The target is a GerMN domain-containing protein from Micrococcaceae.

Its sequence is: MTVYYVAIGDNGTSGPITGCGDSLVATTTAPVRFTDQVGPSIRTLLANKNRAVGLSGLVNVLYQSNLTYLGGELDGSTITIYLSGQFMLSGVCDIPRAKAQLEFTAMAASGATNARVFVNGRPIDDVLSLK

The binder is an antibody Fv with a heavy chain (HC) and a light chain (LC), and it starts as: VH: QVQLQESGAGLVKPSETLSLTCGVAGGSVSFDYWSWIRQPPGKGLEWIGEILLSGVANYNPSLKSRVTISVDTSKSQFSLKLSSVTAADTAVYYCARVEVDSTGFLGFDYWGQGTLVTVSS VL: DIQMTQSPSILSASVGDRVTITCRASQSISTVLAWYQQKPGKAPTLVIYDASKLESGVPSRFSGTESGTEFTLTISSLQPDDFATYYCQQHYTDPATFGQGTKLEIK

Folding the sequences together gives this model.
């Protein structure tokens, strides 16, 4: 099962580049017995309440957020996930990082090449006040 | 278009609390991100802090023990309180909007006109 | 804290000149750097964000570049409206920090 965390300042060296010159880095967790990996992968990400990811040097910016996975749907190459709850983010750069962690985790779990995230029924860009 | 206007007392006595508000028009005080920045006369700019979503505030460590930034959604404004002021706190105080997108920080794109606060007996 | 060192502190130039202002970060800030223009008695205005991107409404004679921890603001043909003080600013990490400023004066 694959979950994405942030390499701050990695500038795309270790994975897809994201805001503030960071990289999204795939990590592998213990296998799960579900055919749909989206729910388990997102729940694993949201359950991690530590900013530091073990000794990896990777960061979880969602560690203080109180979010719950409600479901998802794959339509063609696009995975849509639905969450409820509240973000708690510590800095300006953590805002795009939070979005990227959710989107890349959902895409990896579903095989999708695009992601849409809804929080409390609103697009994530609106909830996070992204331009 | 967003418009910002600082207000508050222009004269504050030493050891007292500096208190400013920023009125916000054309934006959403609860959905946008806000900052306070100051400039001593004839000197450079100093970031005081910011308030992000869910009311999370981040402060300059040099001021952290004395500063509070908060939002009042009912009045469409956000505020600055700086306690235990000295003459070193004399400055023009600006409020500003923090702009962010998926690529990161996009700058302080809207600023108030600034208000001079003088700390003097 | 990340220190931003601007040079020069004062730059004298004539209308039509090509001018450059530099800003060096004490450590890597990726491209998370902005440039502001400030005229006397006025608030700063955003000119460049993300090291090289032009803010809406800013004339195309302004440009920004970066190499490692060194950032440059260039005005290709100086106009009368460009005489002001310029600040760089990083927000890669808190606290946000500004350079000390460069005053661009008429020669």
């Amino acid at each position: 099962m694959t979950v994405y965390y942030v390499a701050i300042g990695d500038n795309g060296t270790s994975g897809p580049i994201t805001g503030c010159g960071d990289s999204l880095v795939a990590t592998t967790t213990a296998p799960v017995r579900f055919t749909d990996q989206v729910g388990p992968s997102i729940r694993t990400l949201l359950a991690n309440k530590n900013r530091a990811v073990g000794l990896s040097g990777l960061v979880n910016v969602l560690y203080q957020s109180n979010l719950t996975y409600l479901g998802g749907e794959l339509d063609g190459s696009t995975i849509t996930i639905y969450l409820s709850g509240q973000f708690m983010l510590s800095g300006v750069c953590d805002i795009p990082r939070a979005k990227a962690q959710l989107e890349f985790t959902a895409m990896a779990a579903s095989g999708a090449t695009n992601a849409r995230v809804f929080v409390n029924g609103r697009p994530i860009d609106d909830v996070l006040s992204l331009k | 278009q967003v418009q910002l206007q600082e207000s508050g007392a222009g004269l504050v006595k030493p050891s007292e609390t500096l208190s400013l508000t920023c009125g916000v028009a054309g934006g959403s005080v609860s959905f946008d991100y806000w900052s306070w920045i100051r400039q001593p006369p004839g000197k450079g700019l100093e970031w005081i802090g910011e308030i992000l979503l869910s009311g999370v505030a981040n402060y300059n460590p040099s001021l952290k023990s004395r500063v509070t930034i908060s939002v009042d959604t009912s009045k469409s404004q956000f505020s600055l309180k700086l306690s235990s002021v000295t003459a070193a706190d004399t400055a023009v105080y600006y409020c500003a909007r923090v702009e962010v997108d998926s690529t990161g920080f996009l700058g302080f794109d809207y600023w108030g006109q600034g208000t001079l606060v003088t700390v003097s007996s | 804290d990340i220190q931003m060192t601007q040079s020069p502190s004062i730059l004298s130039a004539s209308v039509g000149d090509r001018v450059t202002i530099t800003c060096r970060a004490s450590q890597s800030i990726s491209t998370v750097l902005a440039w502001y223009q400030q005229k006397p008695g006025k608030a700063p205005t955003l000119v460049i964000y993300d090291a090289s991107k032009l803010e809406s409404g800013v004339p195309s004679r302004f440009s920004g570049t970066e190499s490692g921890t060194e950032f440059t603001l260039t005005i290709s043909s100086l106009q009368p409206d460009d005489f002001a003080t310029y600040y760089c600013q990083q927000h890669y990490t808190d606290p946000a920090t500004f350079g000390q400023g460069t005053k661009l004066e008429i020669k």

The site on the target combines helical residues, including V92, I95 and L128, with strand residue G19 and loop residues such as G9, C20, F87 to G91, R122 and S129 to K131. Numbering is sequential along each chain and follows no antibody scheme. Every structure and outcome here is computed, and none is measured. Each variant is built on the best design so far, called the reference, and compared with it.

Problem: HC D32, in CDR-H1, only grazes target S129. Is the HC D32Y variant predicted to be a poorer binder than the starting design?

Solution: Yes, a poorer one in the prediction. Tyrosine still only grazes S129. HC L52 and S54 gain contacts, but HC Y33 loses its packing against target S129, as does HC L53 against target F87. The ring may disturb its neighbours while adding little itself.

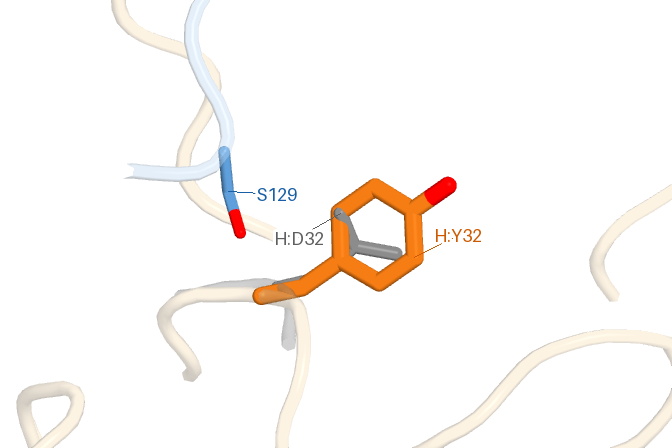
HC D32Y beside target S129, with the old side chain gray, the new one orange and the target blue. Throughout, dashed lines are the polar contacts of just the one model drawn; the description keeps to bonds found in a majority of the models.

Problem: HC F31, in CDR-H1, rests against target R122 and makes a backbone hydrogen bond to S129. HC D101, in CDR-H3, lies against target K131. How would you describe the impact of HC F31D with D101S on predicted binding?

Solution: Positive, most likely, and this variant becomes the reference. HC D31 keeps the backbone bond, while HC S101 lightly brushes target P96, L130 and K131. An acid plausibly suits the positive charge of target R122, though neither replacement can be credited alone.

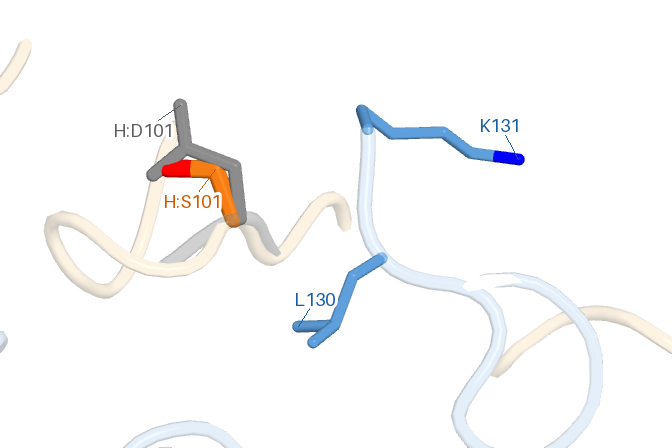
HC D101S with target L130 and K131.

Problem: HC N58, in CDR-H2, hydrogen-bonds to the backbone of target S90. In CDR-H3, HC G104 skims target G19, C20 and P96, and HC L106 skims target K131. What's the verdict on HC N58D, G104A and L106I together?

Solution: Unfavourable, with weaker predicted binding. HC I106 now presses on K131 and HC A104 skims G19, but HC D58 has no lasting contact. Despite gains elsewhere, HC L53 leaves target L128 and HC F105 leaves target V92. Aspartate lacks asparagine's hydrogen-bond donor, which may explain part of the cost.

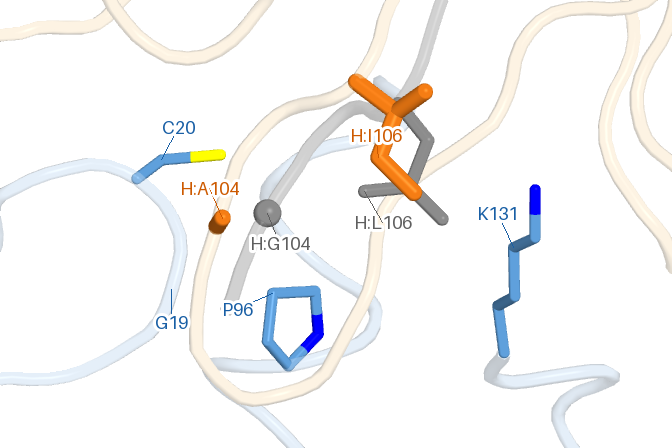
HC G104A and L106I with target G19, C20, P96 and K131.

Problem: HC F105, in CDR-H3, sits against target V92. Is the HC F105Y variant expected to bind more poorly than the reference?

Solution: Yes, it is modelled as a poorer binder. Tyrosine merely brushes target G19, and both it and LC H91 come away from V92. In this setting the hydroxyl seems to shift the ring off a hydrophobic contact, and new contacts from HC S101 and S102 apparently cannot compensate.

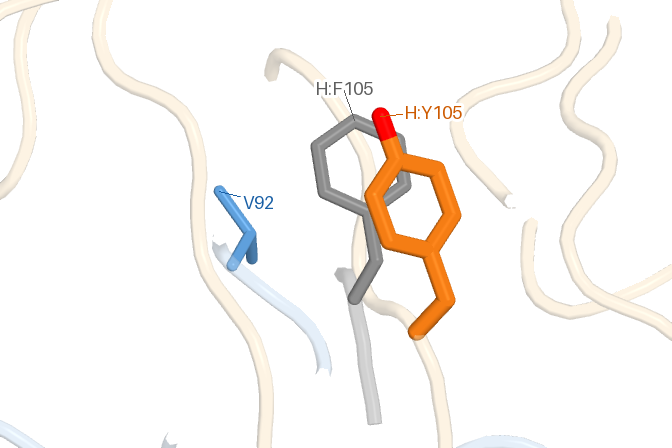
HC F105Y with target V92.

Problem: In CDR-H2, HC L52 lies against target G91 and HC L53 against target L128. How would you describe the impact of HC L52W with L53Y on modelled binding?

Solution: Negative, most likely. The tryptophan covers target G91, V92 and I95, and the tyrosine meets target F87 and L128, but HC N58 loses its bond to target S90. The larger rings may gain their packing by displacing the rest of the loop.

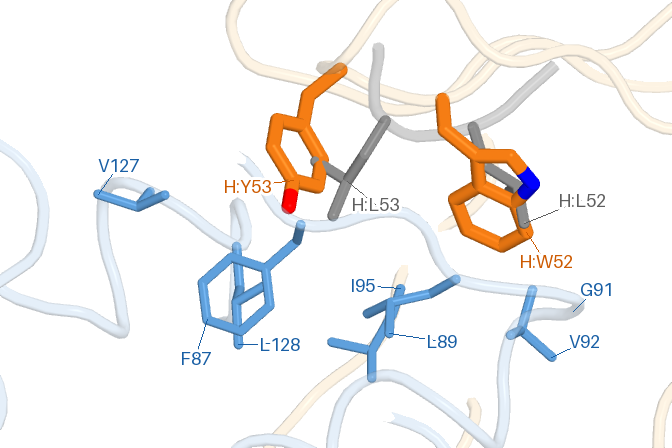
HC L52W and L53Y with target F87, G91, V92, I95 and L128.

Problem: HC L53 contacts target L128, HC V98 in CDR-H3 contacts target V92, and LC Y92 in CDR-L3 hydrogen-bonds to the backbone of target G9. What's the verdict on HC L53D and V98T with LC Y92F?

Solution: Unfavourable, with far weaker predicted binding. HC D53 hydrogen-bonds to target S129, HC T98 stays against V92, and LC F92 trades its bond for packing against G9. Putting polar groups beside hydrophobic target residues is a likely cost, although this variant cannot apportion the blame.

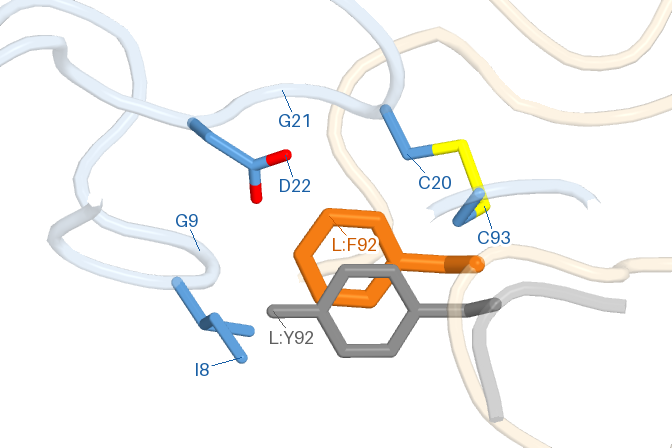
LC Y92F with target I8, G9, C20 and their neighbours.

Problem: HC L53 offers target L128 a branched, nonpolar side chain. Is the HC L53P variant predicted to be a poorer binder than the reference?

Solution: Yes, a far poorer one by prediction. Proline makes no stable contact with the target, although HC L52 picks up target L89. Its short ring and restricted backbone probably reshape CDR-H2, which would cost more than one side-chain contact.

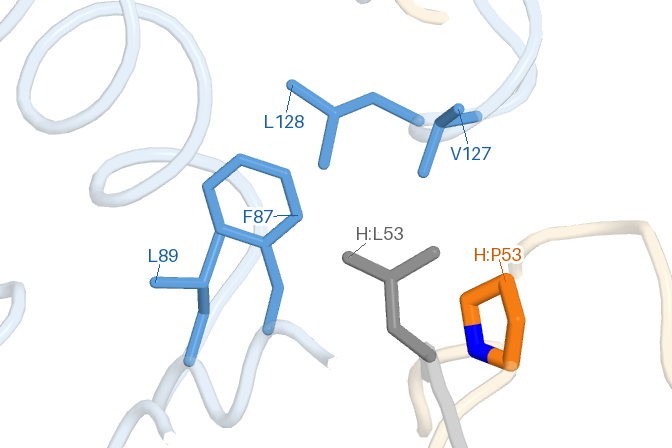
HC L53P with target F87, L89, V127 and L128.

Problem: HC S101 is in only glancing contact with target P96, L130 and K131. How would you describe the impact of HC S101Y on computed binding?

Solution: Strongly negative, most likely. Tyrosine leans on K131, but HC L53, HC F105 and LC V32 lose target L128, V92 and C20 respectively, while other HC residues move onto V92. Such widespread change suggests that the ring fits only by shifting the binder.

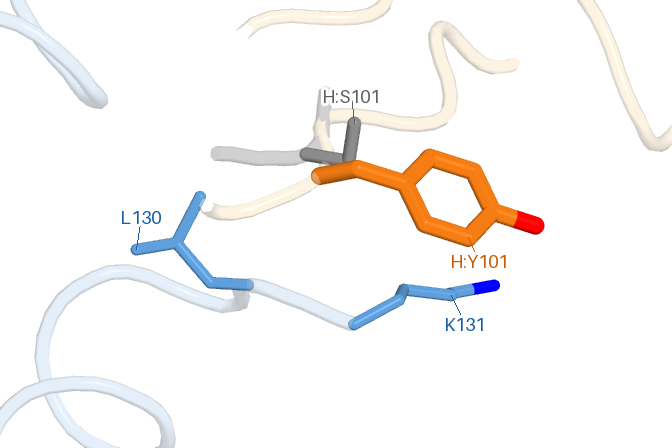
HC S101Y with target L130 and K131.

Problem: HC S102, in CDR-H3, shares a backbone-to-backbone hydrogen bond with target G19. What's the verdict on HC S102T?

Solution: Neutral. Predicted binding is about the same, and the reference keeps serine. Threonine preserves the bond and adds packing against target K99, while HC S101 and LC Y92 also gain contacts. The backbone bond, which either residue supplies, may be what matters here.

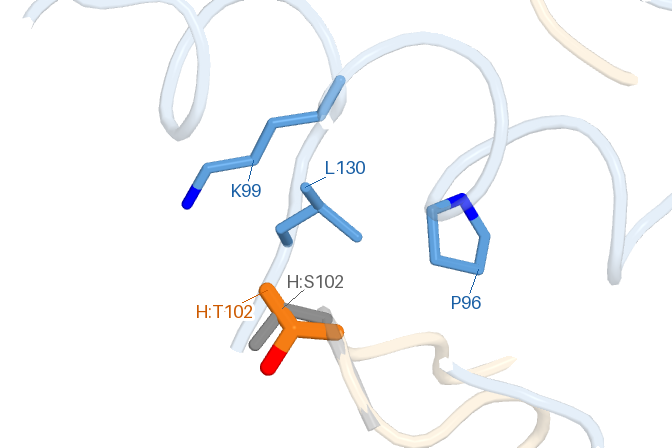
HC S102T with target P96, K99 and L130.

Problem: HC L53 meets target L128 with an aliphatic side chain. Is the aromatic HC L53F variant expected to be a poorer binder than the reference?

Solution: Yes, it is computed to be poorer. The ring only grazes target V127 and L128, even though HC Y33 gains packing against L128 and HC E50 engages target V92. Hydrophobicity alone seems insufficient, and leucine's shape probably fits better.

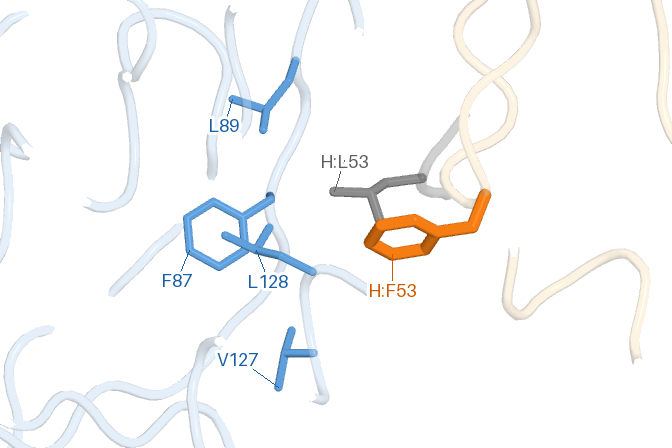
HC L53F with target F87, L89, V127 and L128.

Problem: LC Y92 hydrogen-bonds to the backbone of target G9. How would you describe the impact of LC Y92F alone on predicted binding?

Solution: Negligible, most likely, so the reference stands. Phenylalanine loses the bond but settles against target I8 and G9, apparently an even trade. This points to HC L53D, V98T or both as the source of the large loss in the earlier combination.

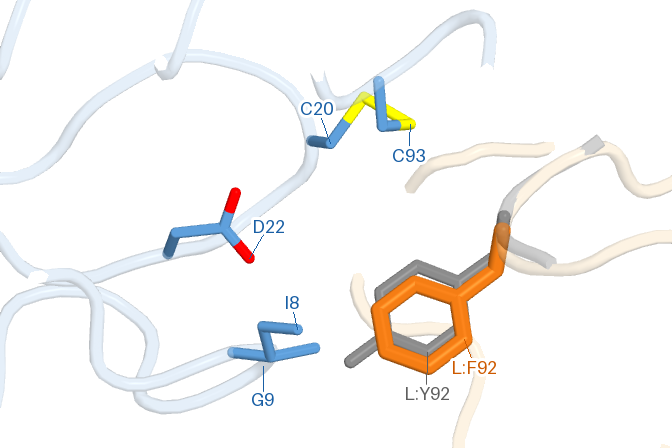
LC Y92F with target I8, G9, C20, D22 and C93.

Problem: HC L53 contacts target L128, HC V56 in CDR-H2 contacts target M88, and HC S102 bonds to the backbone of target G19. What's the verdict on HC L53Y, V56M and S102V together?

Solution: Unfavourable, with weaker modelled binding. Tyrosine lies against target V127 and methionine spans target M88 and S90, while valine loses the G19 bond and keeps only faint contacts. The missing bond and another ring at HC position 53 are both plausible causes.

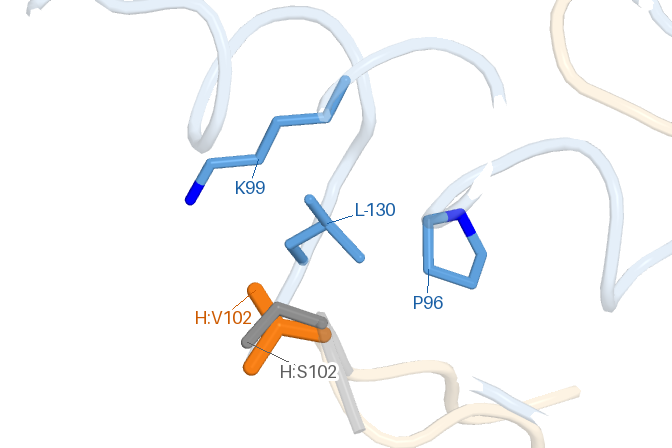
HC S102V with target P96, K99 and L130.

Problem: HC S101 brushes target P96, L130 and K131, next to the backbone bond between HC S102 and target G19. Is the variant with HC S101V and S102R predicted to be a poorer binder than the reference?

Solution: Yes, it is predicted to be far poorer. The binder cannot be placed reliably, so its new contacts are unknown. Added bulk, or arginine's positive charge near target K99 and K131, could be responsible.

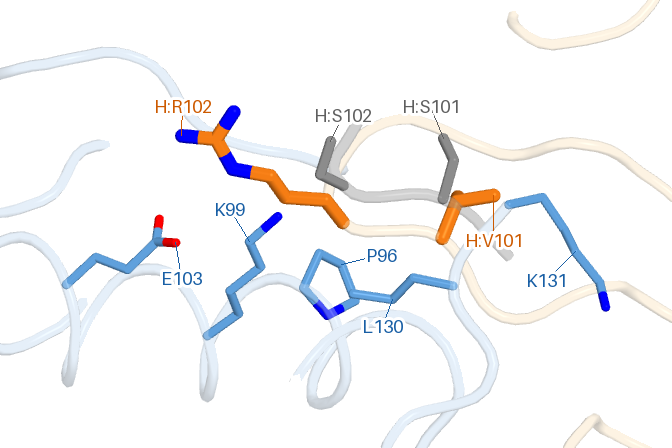
HC S101V and S102R, laid onto the reference's pose, with target P96, K99, E103, L130 and K131.

Problem: HC V98 rests against target V92. How would you describe the impact of HC V98I on modelled binding?

Solution: Positive, most likely, and this variant becomes the reference. Isoleucine keeps the same partner, and its extra carbon may fill the space beside V92 more snugly. HC L53 no longer lies against target L128, so that particular contact appears dispensable.

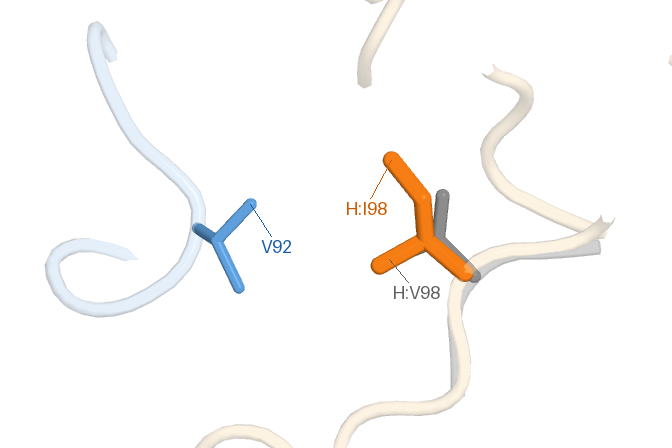
HC V98I with target V92.

Problem: HC F105 contacts target V92, now alongside HC I98. What's the verdict on HC F105Y in this reference?

Solution: Neutral. Computed binding is essentially unchanged, and phenylalanine stays. This time tyrosine holds on to V92, although HC T103 loses its backbone bond to target C20. The earlier test differs only at HC position 98, so isoleucine presumably helps the ring stay in place.

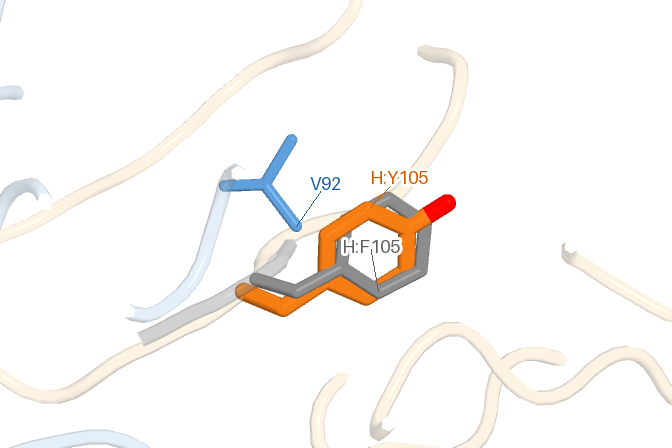
HC F105Y with target V92.

Problem: HC V56 now only skims target M88, L89 and S90. Neither HC D109, in CDR-H3, nor LC P95, in CDR-L3, has a lasting target contact. Is the variant with HC V56T, HC D109G and LC P95V expected to bind more poorly than the reference?

Solution: No, it is predicted to bind better, and it becomes the reference. Threonine skims the same residues, and the other two positions remain out of contact. HC D31 and T103 lose backbone bonds, HC E99 leaves target K131, and LC D94 approaches the like charge of target D94. These contacts do not explain the gain.

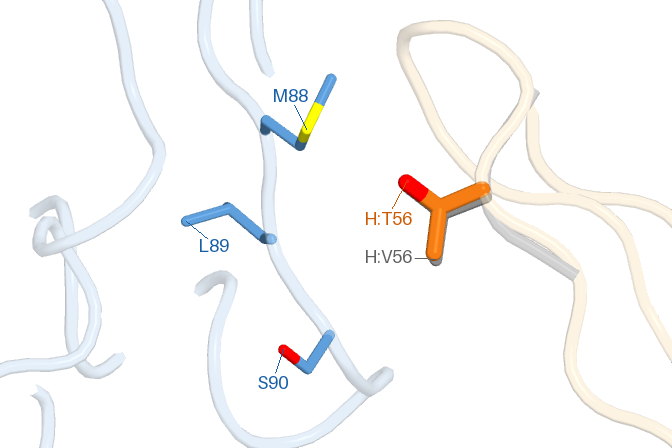
HC V56T with target M88, L89 and S90.

Problem: In this reference, HC S101 sits against target K131. How would you describe the impact of HC S101Y on predicted binding here?

Solution: Strongly negative, most likely. Tyrosine also meets K131, but HC L106 loses that residue and HC S54 loses its hydrogen bond to the backbone of target F87. LC Y92 gains packing and the two D94 side chains separate, yet the ring again seems to unsettle the wider interface.

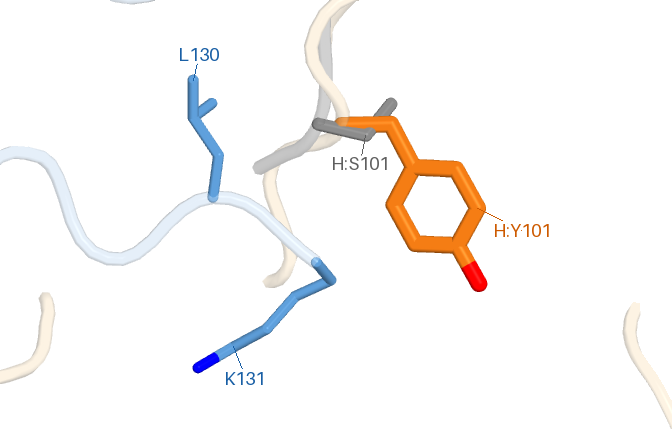
HC S101Y with target L130 and K131.

The best design overall carries HC F31D, V56T, V98I, D101S and D109G with LC P95V. It is predicted to bind far better than the start, through a confidently modelled interface.

Its sequence is: VH: QVQLQESGAGLVKPSETLSLTCGVAGGSVSDDYWSWIRQPPGKGLEWIGEILLSGTANYNPSLKSRVTISVDTSKSQFSLKLSSVTAADTAVYYCARIEVSSTGFLGFGYWGQGTLVTVSS VL: DIQMTQSPSILSASVGDRVTITCRASQSISTVLAWYQQKPGKAPTLVIYDASKLESGVPSRFSGTESGTEFTLTISSLQPDDFATYYCQQHYTDVATFGQGTKLEIK

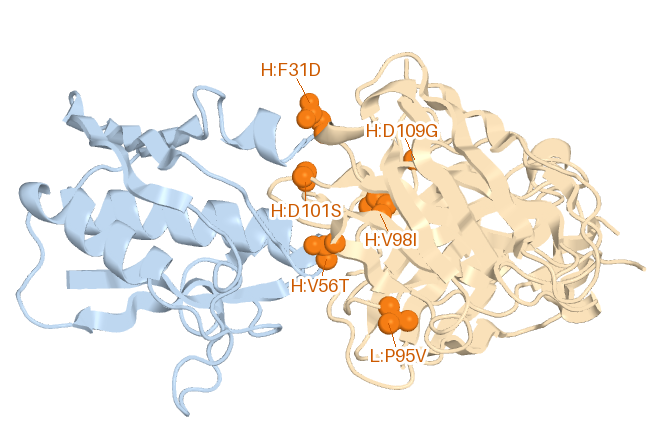
The whole final complex, with the target pale blue, the binder pale orange and the side chains that differ from the start as orange spheres.

The predictions favour hydrophobic cover for target V92, supplied by isoleucine at HC 98 and an aromatic ring at HC 105, with LC H91 alongside. HC Y33 and V100 cover target I95, HC L52 meets target G91, and LC V32 meets target C20. Around these, the best design places polar side chains: HC D31 forms a salt bridge with target R122, HC D32 bonds to target S129, and HC S54 and N58 bond to the backbone of target F87 and S90.

They also favour leucine at HC 53, serine at HC 101, and serine or threonine at HC 102, while LC 92 accepts tyrosine or phenylalanine. They argue against tyrosine at HC 32 or 101 and against proline or aromatic rings at HC 53. Less certainly, since these come only in combinations, they discourage aspartate at HC 53 or 58 and valine or arginine at HC 102. At this site, a side chain that fits the existing pose is predicted to serve better than a bulky one that merely touches more.